The surface this binder covers is partly greasy and partly charged: a helical stretch presents leucine, isoleucine and tyrosine side chains among arginines, and beside it lies a polar patch rich in basic residues. It belongs to the target, a YdcF family protein from Leptothoe spongobia. The binder is a helical miniprotein of 77 residues.

Target sequence: MSLMGRYLLISFVPIDTGEPTQAIVVLGRGKDLREARSALGVSLVKSGRAPLVFFSGKSDAPRIVKALEEQGVDTGILDGEACSRTTAENAKYTAQVLMERNIKKIILVTDIPHLLRAYLTFSGVGFQVIPHPTPFPASYSRYRRQILSLREVVSFISYGLQGYYSQ

Starting binder: SKEEEKYIKKLKKYLKEVKKLKKANGGKPLSLETMFLLIDPLEFAEDMEEKYEDSKNKEIKKYVKKILDAVDNFMKN

Co-folded model of the target and the binder:
Amino acid sequence: MSLMGRYLLISFVPIDTGEPTQAIVVLGRGKDLREARSALGVSLVKSGRAPLVFFSGKSDAPRIVKALEEQGVDTGILDGEACSRTTAENAKYTAQVLMERNIKKIILVTDIPHLLRAYLTFSGVGFQVIPHPTPFPASYSRYRRQILSLREVVSFISYGLQGYYSQ
Amino acid sequence: SKEEEKYIKKLKKYLKEVKKLKKANGGKPLSLETMFLLIDPLEFAEDMEEKYEDSKNKEIKKYVKKILDAVDNFMKN
Repeated sequence: MSLMGRYLLISFVPIDTGEPTQAIVVLGRGKDLREARSALGVSLVKSGRAPLVFFSGKSDAPRIVKALEEQGVDTGILDGEACSRTTAENAKYTAQVLMERNIKKIILVTDIPHLLRAYLTFSGVGFQVIPHPTPFPASYSRYRRQILSLREVVSFISYGLQGYYSQ
Repeated sequence: SKEEEKYIKKLKKYLKEVKKLKKANGGKPLSLETMFLLIDPLEFAEDMEEKYEDSKNKEIKKYVKKILDAVDNFMKN
């Protein structure tokens, strides 16, 4: 069920084919795998996928940016916003910062069950989005993964009804 | 603080609910109904984990961990 639900959620998003973009946008998803998500974002910059990485989320973004600065990552490639608590807010505030700079083509990094809702929400505010999934933490049981995937299915439908996918 | 006391009370309530659901389930495969009932406890625990990540409040962190562990071990006897 959970594996089937994850396949259904990602079957409607484009596959990341490796082309360059203008920014890597990493969504805050909480404490678990925070370091792995931040490291992925930096590695995508280093491999030429974009010139900057943008961290979005009230809790995650300040923590990640601070940690990367302490590790000696060039602050010139780091940006973010710390106002967002929801996916709709992530898209809104990221757009306010990045679109003013004519950044519209992005790689969007988030976990597999969140990917479809995030993709459609960011596309809905005007981004050209290349989705880039991350796995669940290995420590999460199959049952926790199933519950989280079900929550995302519910949220996906709710977002559609609230109009967050309109272009 | 009063806010923290309110959250601890809610965490204790959710832990009791998760334990009750686990006992009633008795190790059977997770039904859709049971998964729906676990969404709110799991979400609240994750919210409190994030909100109190840098806090010294060990009681909140204790109950958050208990809920997350109970969900992760839900099918264990």

None of these binders has been made or assayed, so every structure and outcome here is a prediction. Each step mutates the parent, the best binder so far, and only a step that improves on it is carried forward.

## Step 1: Position 35

The binder's Met35, on its second helix, rests against target Gln146 and Ile147. What happens with polar glutamine in place of Met35?

Result: The modelled interface is about as good as before, and the parent stays. Gln35 keeps Ile147 but leaves Gln146, and binder Phe36 loses target Val154. Methionine seems dispensable here.

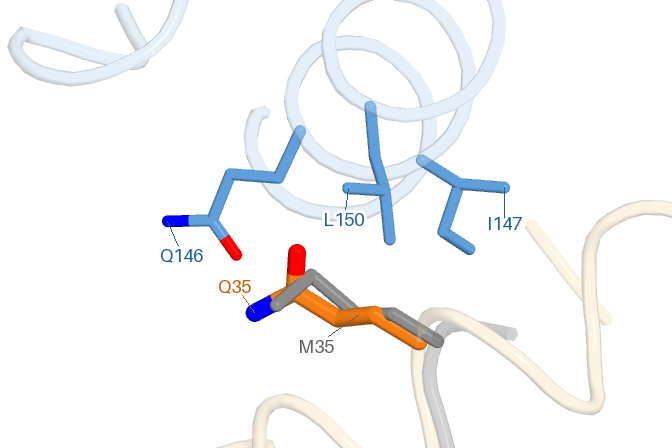
Glutamine in place of Met35 near target Gln146, Ile147 and Leu150, with the old side chain gray, the new one orange and target residues blue. The close-ups each come from a single predicted structure, whose polar contacts are dashed; only those that persist from model to model count as bonds in the text.

## Step 2: Positions 39 and 72

Binder Ile39 lies against target Leu150 and Arg151, while binder Asp72 hydrogen-bonds to target Ser141 and forms a salt bridge with Arg144. What follows from tryptophan in place of Ile39 and arginine in place of Asp72?

Result: A large predicted loss. The binder can no longer be placed reliably, so its contacts are unknown. Crowding by tryptophan or repulsion from target Arg144 could each be responsible.

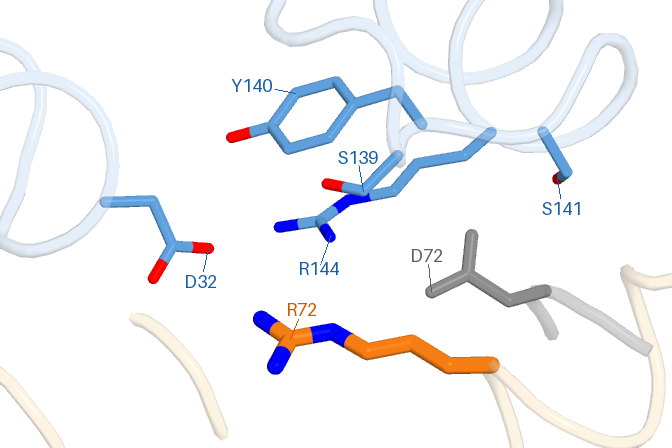
Arginine in place of Asp72, with target Ser141 and Arg144 among its neighbours.

## Step 3: Positions 46 and 75

Binder Glu46 forms salt bridges with target Arg144 and Arg151, and binder Met75 touches target Tyr143. How does the design fare with tryptophan in place of Glu46 and phenylalanine in place of Met75?

Result: The modelled interface deteriorates, and the binder's position becomes uncertain. Removing an acid from between arginines is a plausible cause, though the mutations cannot be judged separately.

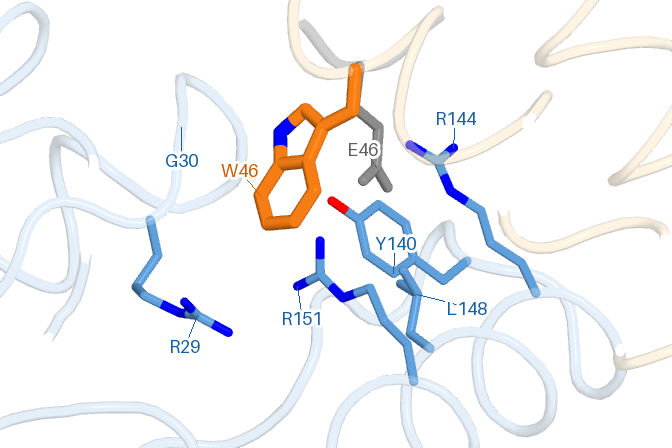
Tryptophan in place of Glu46, near target Arg144, Leu148 and Arg151.

## Step 4: Position 53

Glu53, in a binder loop, leans on target Lys31 and Arg63 and pairs its charge with Arg34 and Arg63. What does leucine in place of Glu53 do?

Result: It brings a predicted loss. Leu53 retains only Lys31. Binder Glu49 and Glu50 pick up contacts with target Lys31, and Glu50 bridges to target Arg34, but this apparently cannot replace a well-placed carboxylate at 53.

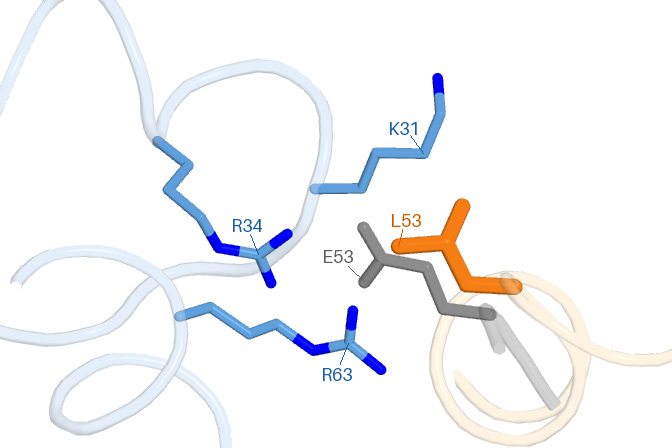
Leucine in place of Glu53, beside target Lys31, Arg34 and Arg63.

## Step 5: Positions 30 and 39

The binder's loop residue Leu30 sits on target Tyr143 and Ile147, and its Ile39 on target Leu150 and Arg151. What comes of methionine in place of Leu30 together with valine in place of Ile39?

Result: The modelled interface deteriorates. Met30 keeps the same partners, but the shorter Val39 no longer reaches Leu150, and binder Phe36 loses target Val154. Thinner hydrophobic packing is a likely reason, although neither mutation is isolated.

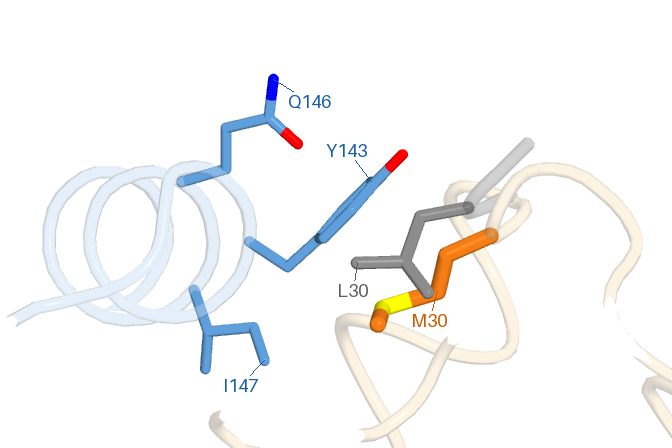
Methionine in place of Leu30, with target Tyr143, Gln146 and Ile147.

## Step 6: Positions 38 and 46

Binder Leu38 touches target Ile147, and binder Glu46 pairs with target Arg144 and Arg151. What if we put arginine in place of Leu38 and arginine in place of Glu46?

Result: The predicted loss is large, and no dependable arrangement of the complex emerges. Arg46 would face positive charges and Arg38 would bring charge to a greasy contact, so either may contribute.

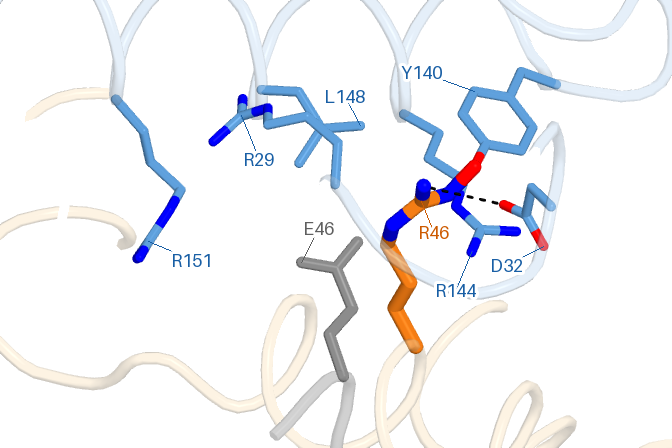
Arginine in place of Glu46, near target Arg144, Leu148 and Arg151.

## Step 7: Position 36

On the binder's second helix, Phe36 spans target Leu150 and Val154. How does a larger ring do here, with tryptophan in place of Phe36?

Result: A predicted loss. Trp36 holds Val154 but gives up Leu150, which suggests that fitting against Leu150 matters more than added surface.

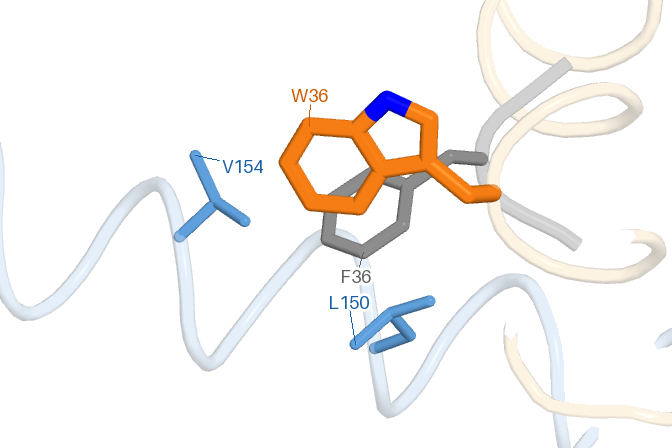
Tryptophan in place of Phe36, beside target Leu150 and Val154.

## Step 8: Position 68

Leu68, on the binder's third helix, only grazes target Arg144. What is the effect of moving a side-chain branch, with isoleucine in place of Leu68?

Result: The modelled interface improves, and this design becomes the parent. Ile68 still just brushes Arg144, and binder Leu42 loses its contact with that arginine. The contacts do not explain the gain.

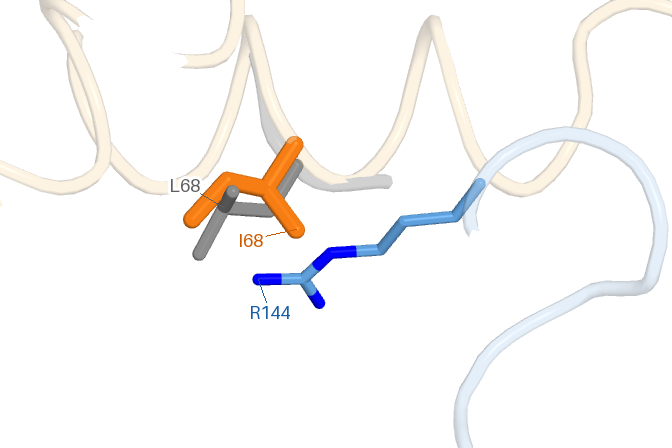
Isoleucine in place of Leu68, next to target Arg144.

## Step 9: Position 54

The binder's loop residue Asp54 makes a salt bridge with target Arg63. What happens when the shape stays and the charge goes, with asparagine in place of Asp54?

Result: There is a predicted loss. Asn54 hardly meets Arg63, and binder Glu53 stops packing against it. Farther off, binder Asp72 loses a hydrogen bond to target Ser141 and its packing against Arg144. The charge probably helps seat this loop.

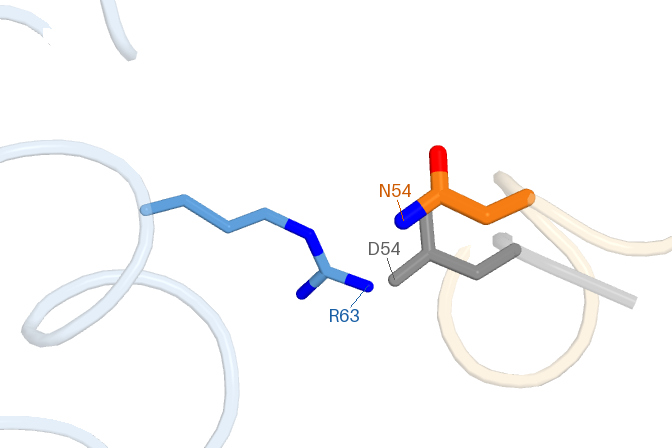
Asparagine in place of Asp54, next to target Arg63.

## Step 10: Position 53

Binder Glu53 lies against target Lys31 and bridges to Arg34 and Arg63. What should we expect from arginine in place of Glu53?

Result: The modelled interface deteriorates sharply, leaving no trustworthy placement from which to read contacts. The likely cause is a positive side chain repelled by an already positive cluster.

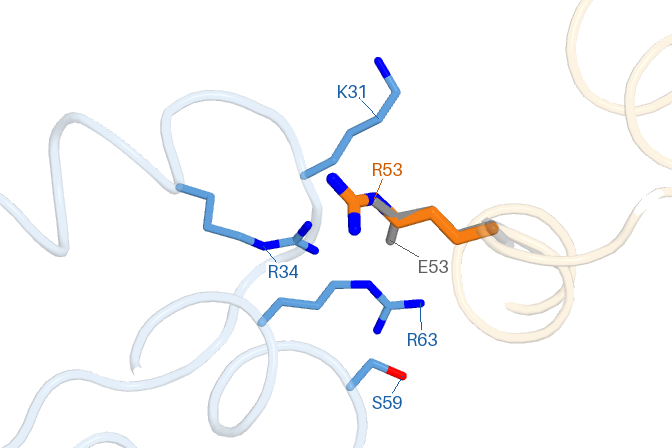
Arginine in place of Glu53, with target Lys31, Arg34, Ser59 and Arg63.

## Step 11: Positions 42 and 68

Binder Leu42 nestles against target Ile147 and Leu148, while binder Ile68 skims target Arg144. Where do phenylalanine in place of Leu42 and valine in place of Ile68 lead?

Result: To a large predicted loss. Phe42 keeps Leu148 but trades Ile147 for Arg144, and Val68 remains in marginal contact. Binder Glu46 loses its salt bridge to Arg144, and binder Asp72 its hydrogen bond to the backbone of target Ser141. The ring may disturb this polar network, though valine could share the blame.

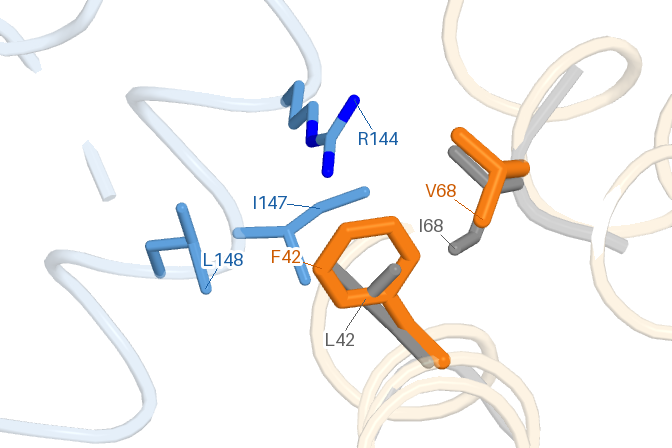
Phenylalanine in place of Leu42 and valine in place of Ile68, with target Arg144, Ile147 and Leu148.

## Step 12: Position 36

In the current parent, binder Phe36 rests on target Leu150. How does a branched side chain compare, with isoleucine in place of Phe36?

Result: The modelled interface deteriorates. Ile36 scarcely reaches Leu150. A larger and a smaller replacement have now each weakened this contact, so phenylalanine's shape appears to matter.

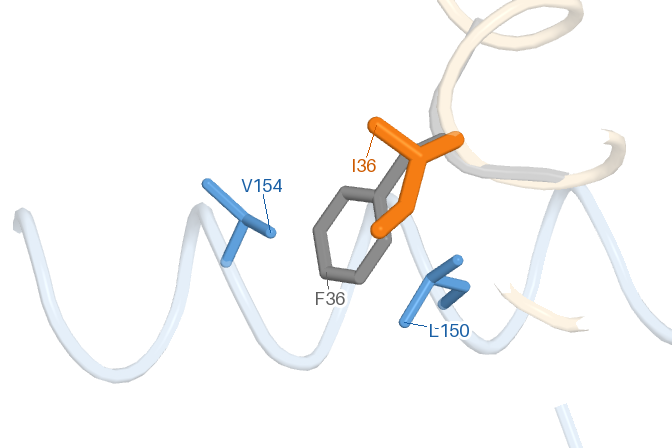
Isoleucine in place of Phe36, beside target Leu150 and Val154.

## Step 13: Position 75

Near the binder's C terminus, Met75 lies against target Tyr143. What does a short acid do here, with aspartate in place of Met75?

Result: A predicted gain, and the mutation joins the parent. Asp75 still contacts Tyr143, binder Phe74 now meets that ring too, and binder Met35 reaches target Leu150. The smaller residue may let the end of the chain settle around the tyrosine.

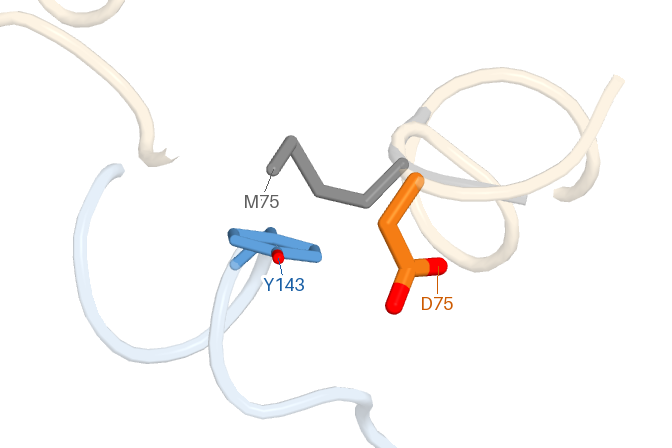
Aspartate in place of Met75, next to target Tyr143.

## Step 14: Positions 7 and 35

Tyr7, on the binder's first helix, has no lasting contact with the target, while binder Met35 now touches target Gln146, Ile147 and Leu150. What about aspartate in place of Tyr7 along with glutamine in place of Met35?

Result: The modelled interface improves, and both mutations are carried forward. Asp7 finds no steady partner. Gln35 keeps Ile147, drops Leu150 and hydrogen-bonds to Gln146, while binder Asp72 loses its bond to the backbone of target Ser141. The new hydrogen bond may help, but glutamine made little difference in step 1, so the gain could depend on Asp7 or on the changed parent.

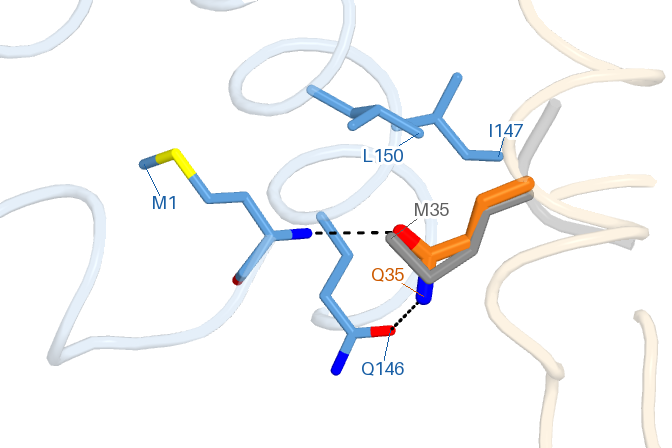
Glutamine in place of Met35, with target Met1, Gln146, Ile147 and Leu150.

## Step 15: Position 19

Lys19, also on the binder's first helix, has no regular partner on the target. What does reversing its charge do, with glutamate in place of Lys19?

Result: The prediction is essentially unchanged, and the parent stays. Glu19 does not engage the target either, so extra negative charge seems to offer little at this spot.

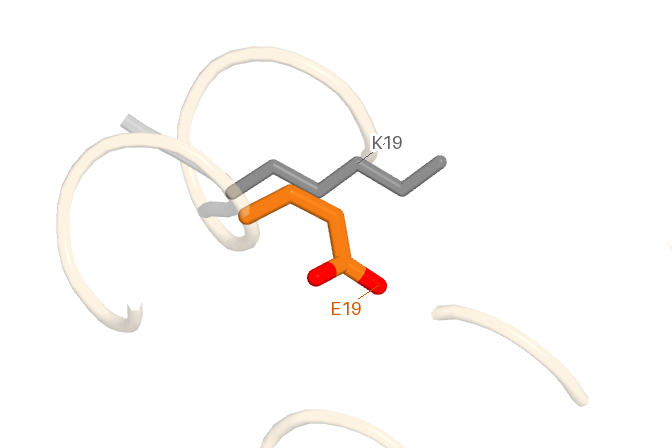
Glutamate in place of Lys19, with no target residue near enough to draw.

## Step 16: Position 28

Lys28 sits in a binder loop and makes no consistent contact with the target. What follows from arginine in place of Lys28?

Result: The modelled interface holds level, and lysine is retained. Arg28 keeps the charge and likewise lacks a partner, which probably explains the indifference.

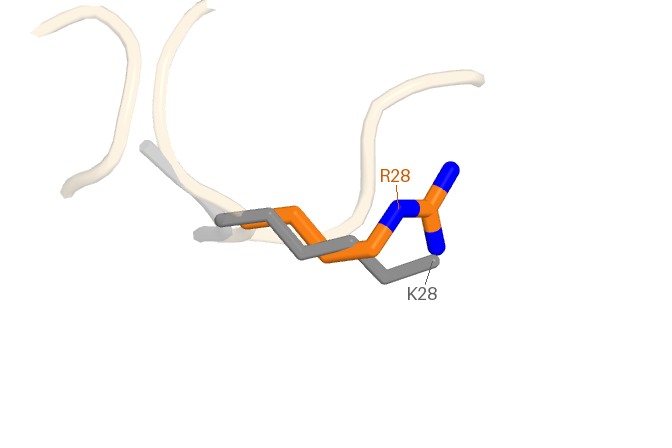
Arginine in place of Lys28, with no target residue close enough to show.

## Step 17: Position 53

Binder Glu53 presses against target Lys31 and Arg63 and forms salt bridges with Arg34 and Arg63. What happens with the same charge on a shorter arm, aspartate in place of Glu53?

Result: A predicted loss. Asp53 bridges to Lys31 as well as Arg34 and Arg63, but no longer packs against Arg63. Binder Leu42 and Glu46 gain packing with target Arg144, while binder Glu50 comes close to the like-charged target Asp60. Glutamate's reach seems to count along with its charge.

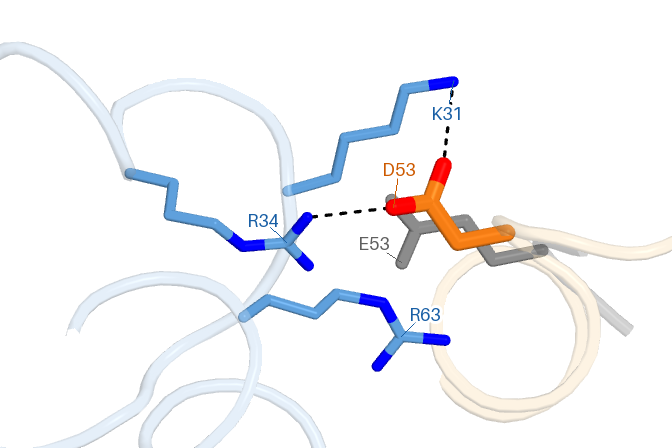
Aspartate in place of Glu53, beside target Lys31, Arg34 and Arg63.

## What the target asks of a binder

The best design comes from step 14 and shows a large predicted gain over the start. It carries aspartate in place of Tyr7, glutamine in place of Met35, isoleucine in place of Leu68 and aspartate in place of Met75, and its interface is modelled with confidence.

Final binder: SKEEEKDIKKLKKYLKEVKKLKKANGGKPLSLETQFLLIDPLEFAEDMEEKYEDSKNKEIKKYVKKIIDAVDNFDKN

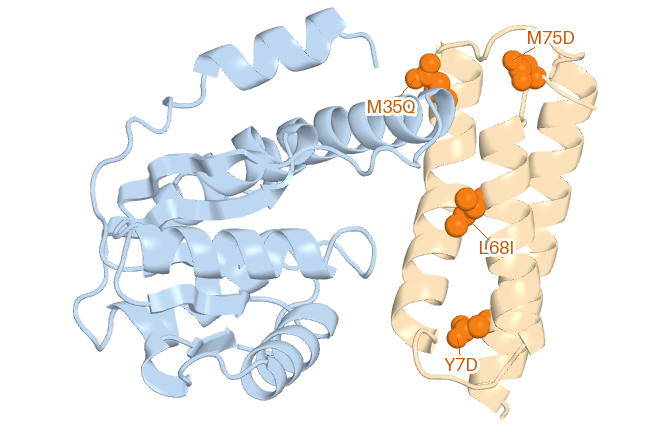
The whole final complex, with the target pale blue, the binder pale orange and the side chains that differ from the start as orange spheres.

The predictions favor closely fitted hydrophobic side chains over target Ile147, Leu148 and Leu150: leucines at binder positions 30, 32, 38 and 42, phenylalanine at 36 and isoleucine at 39. They also favor acids facing the target's arginines, with binder Glu46 at Arg144 and Arg151, binder Glu53 at Arg34 and Arg63, and binder Asp54 at Arg63. Single mutations give the clearest support for Phe36, Glu53 and Asp54.

Around these, the favored design has hydrogen bonds from binder Gln35, Asp72 and Asp75 to target Gln146, Ser141 and Tyr143, respectively. Binder Ile68 rests against target Arg144, and binder Phe74 against target Tyr143.

The predictions argue against neutralizing the acids at 53 and 54, shortening or reversing Glu53, and giving up Phe36's contact with target Leu150. With less certainty, because those mutations came in pairs, they also disfavor arginine at 38, 46 or 72 and bulky rings at 39, 42 or 46.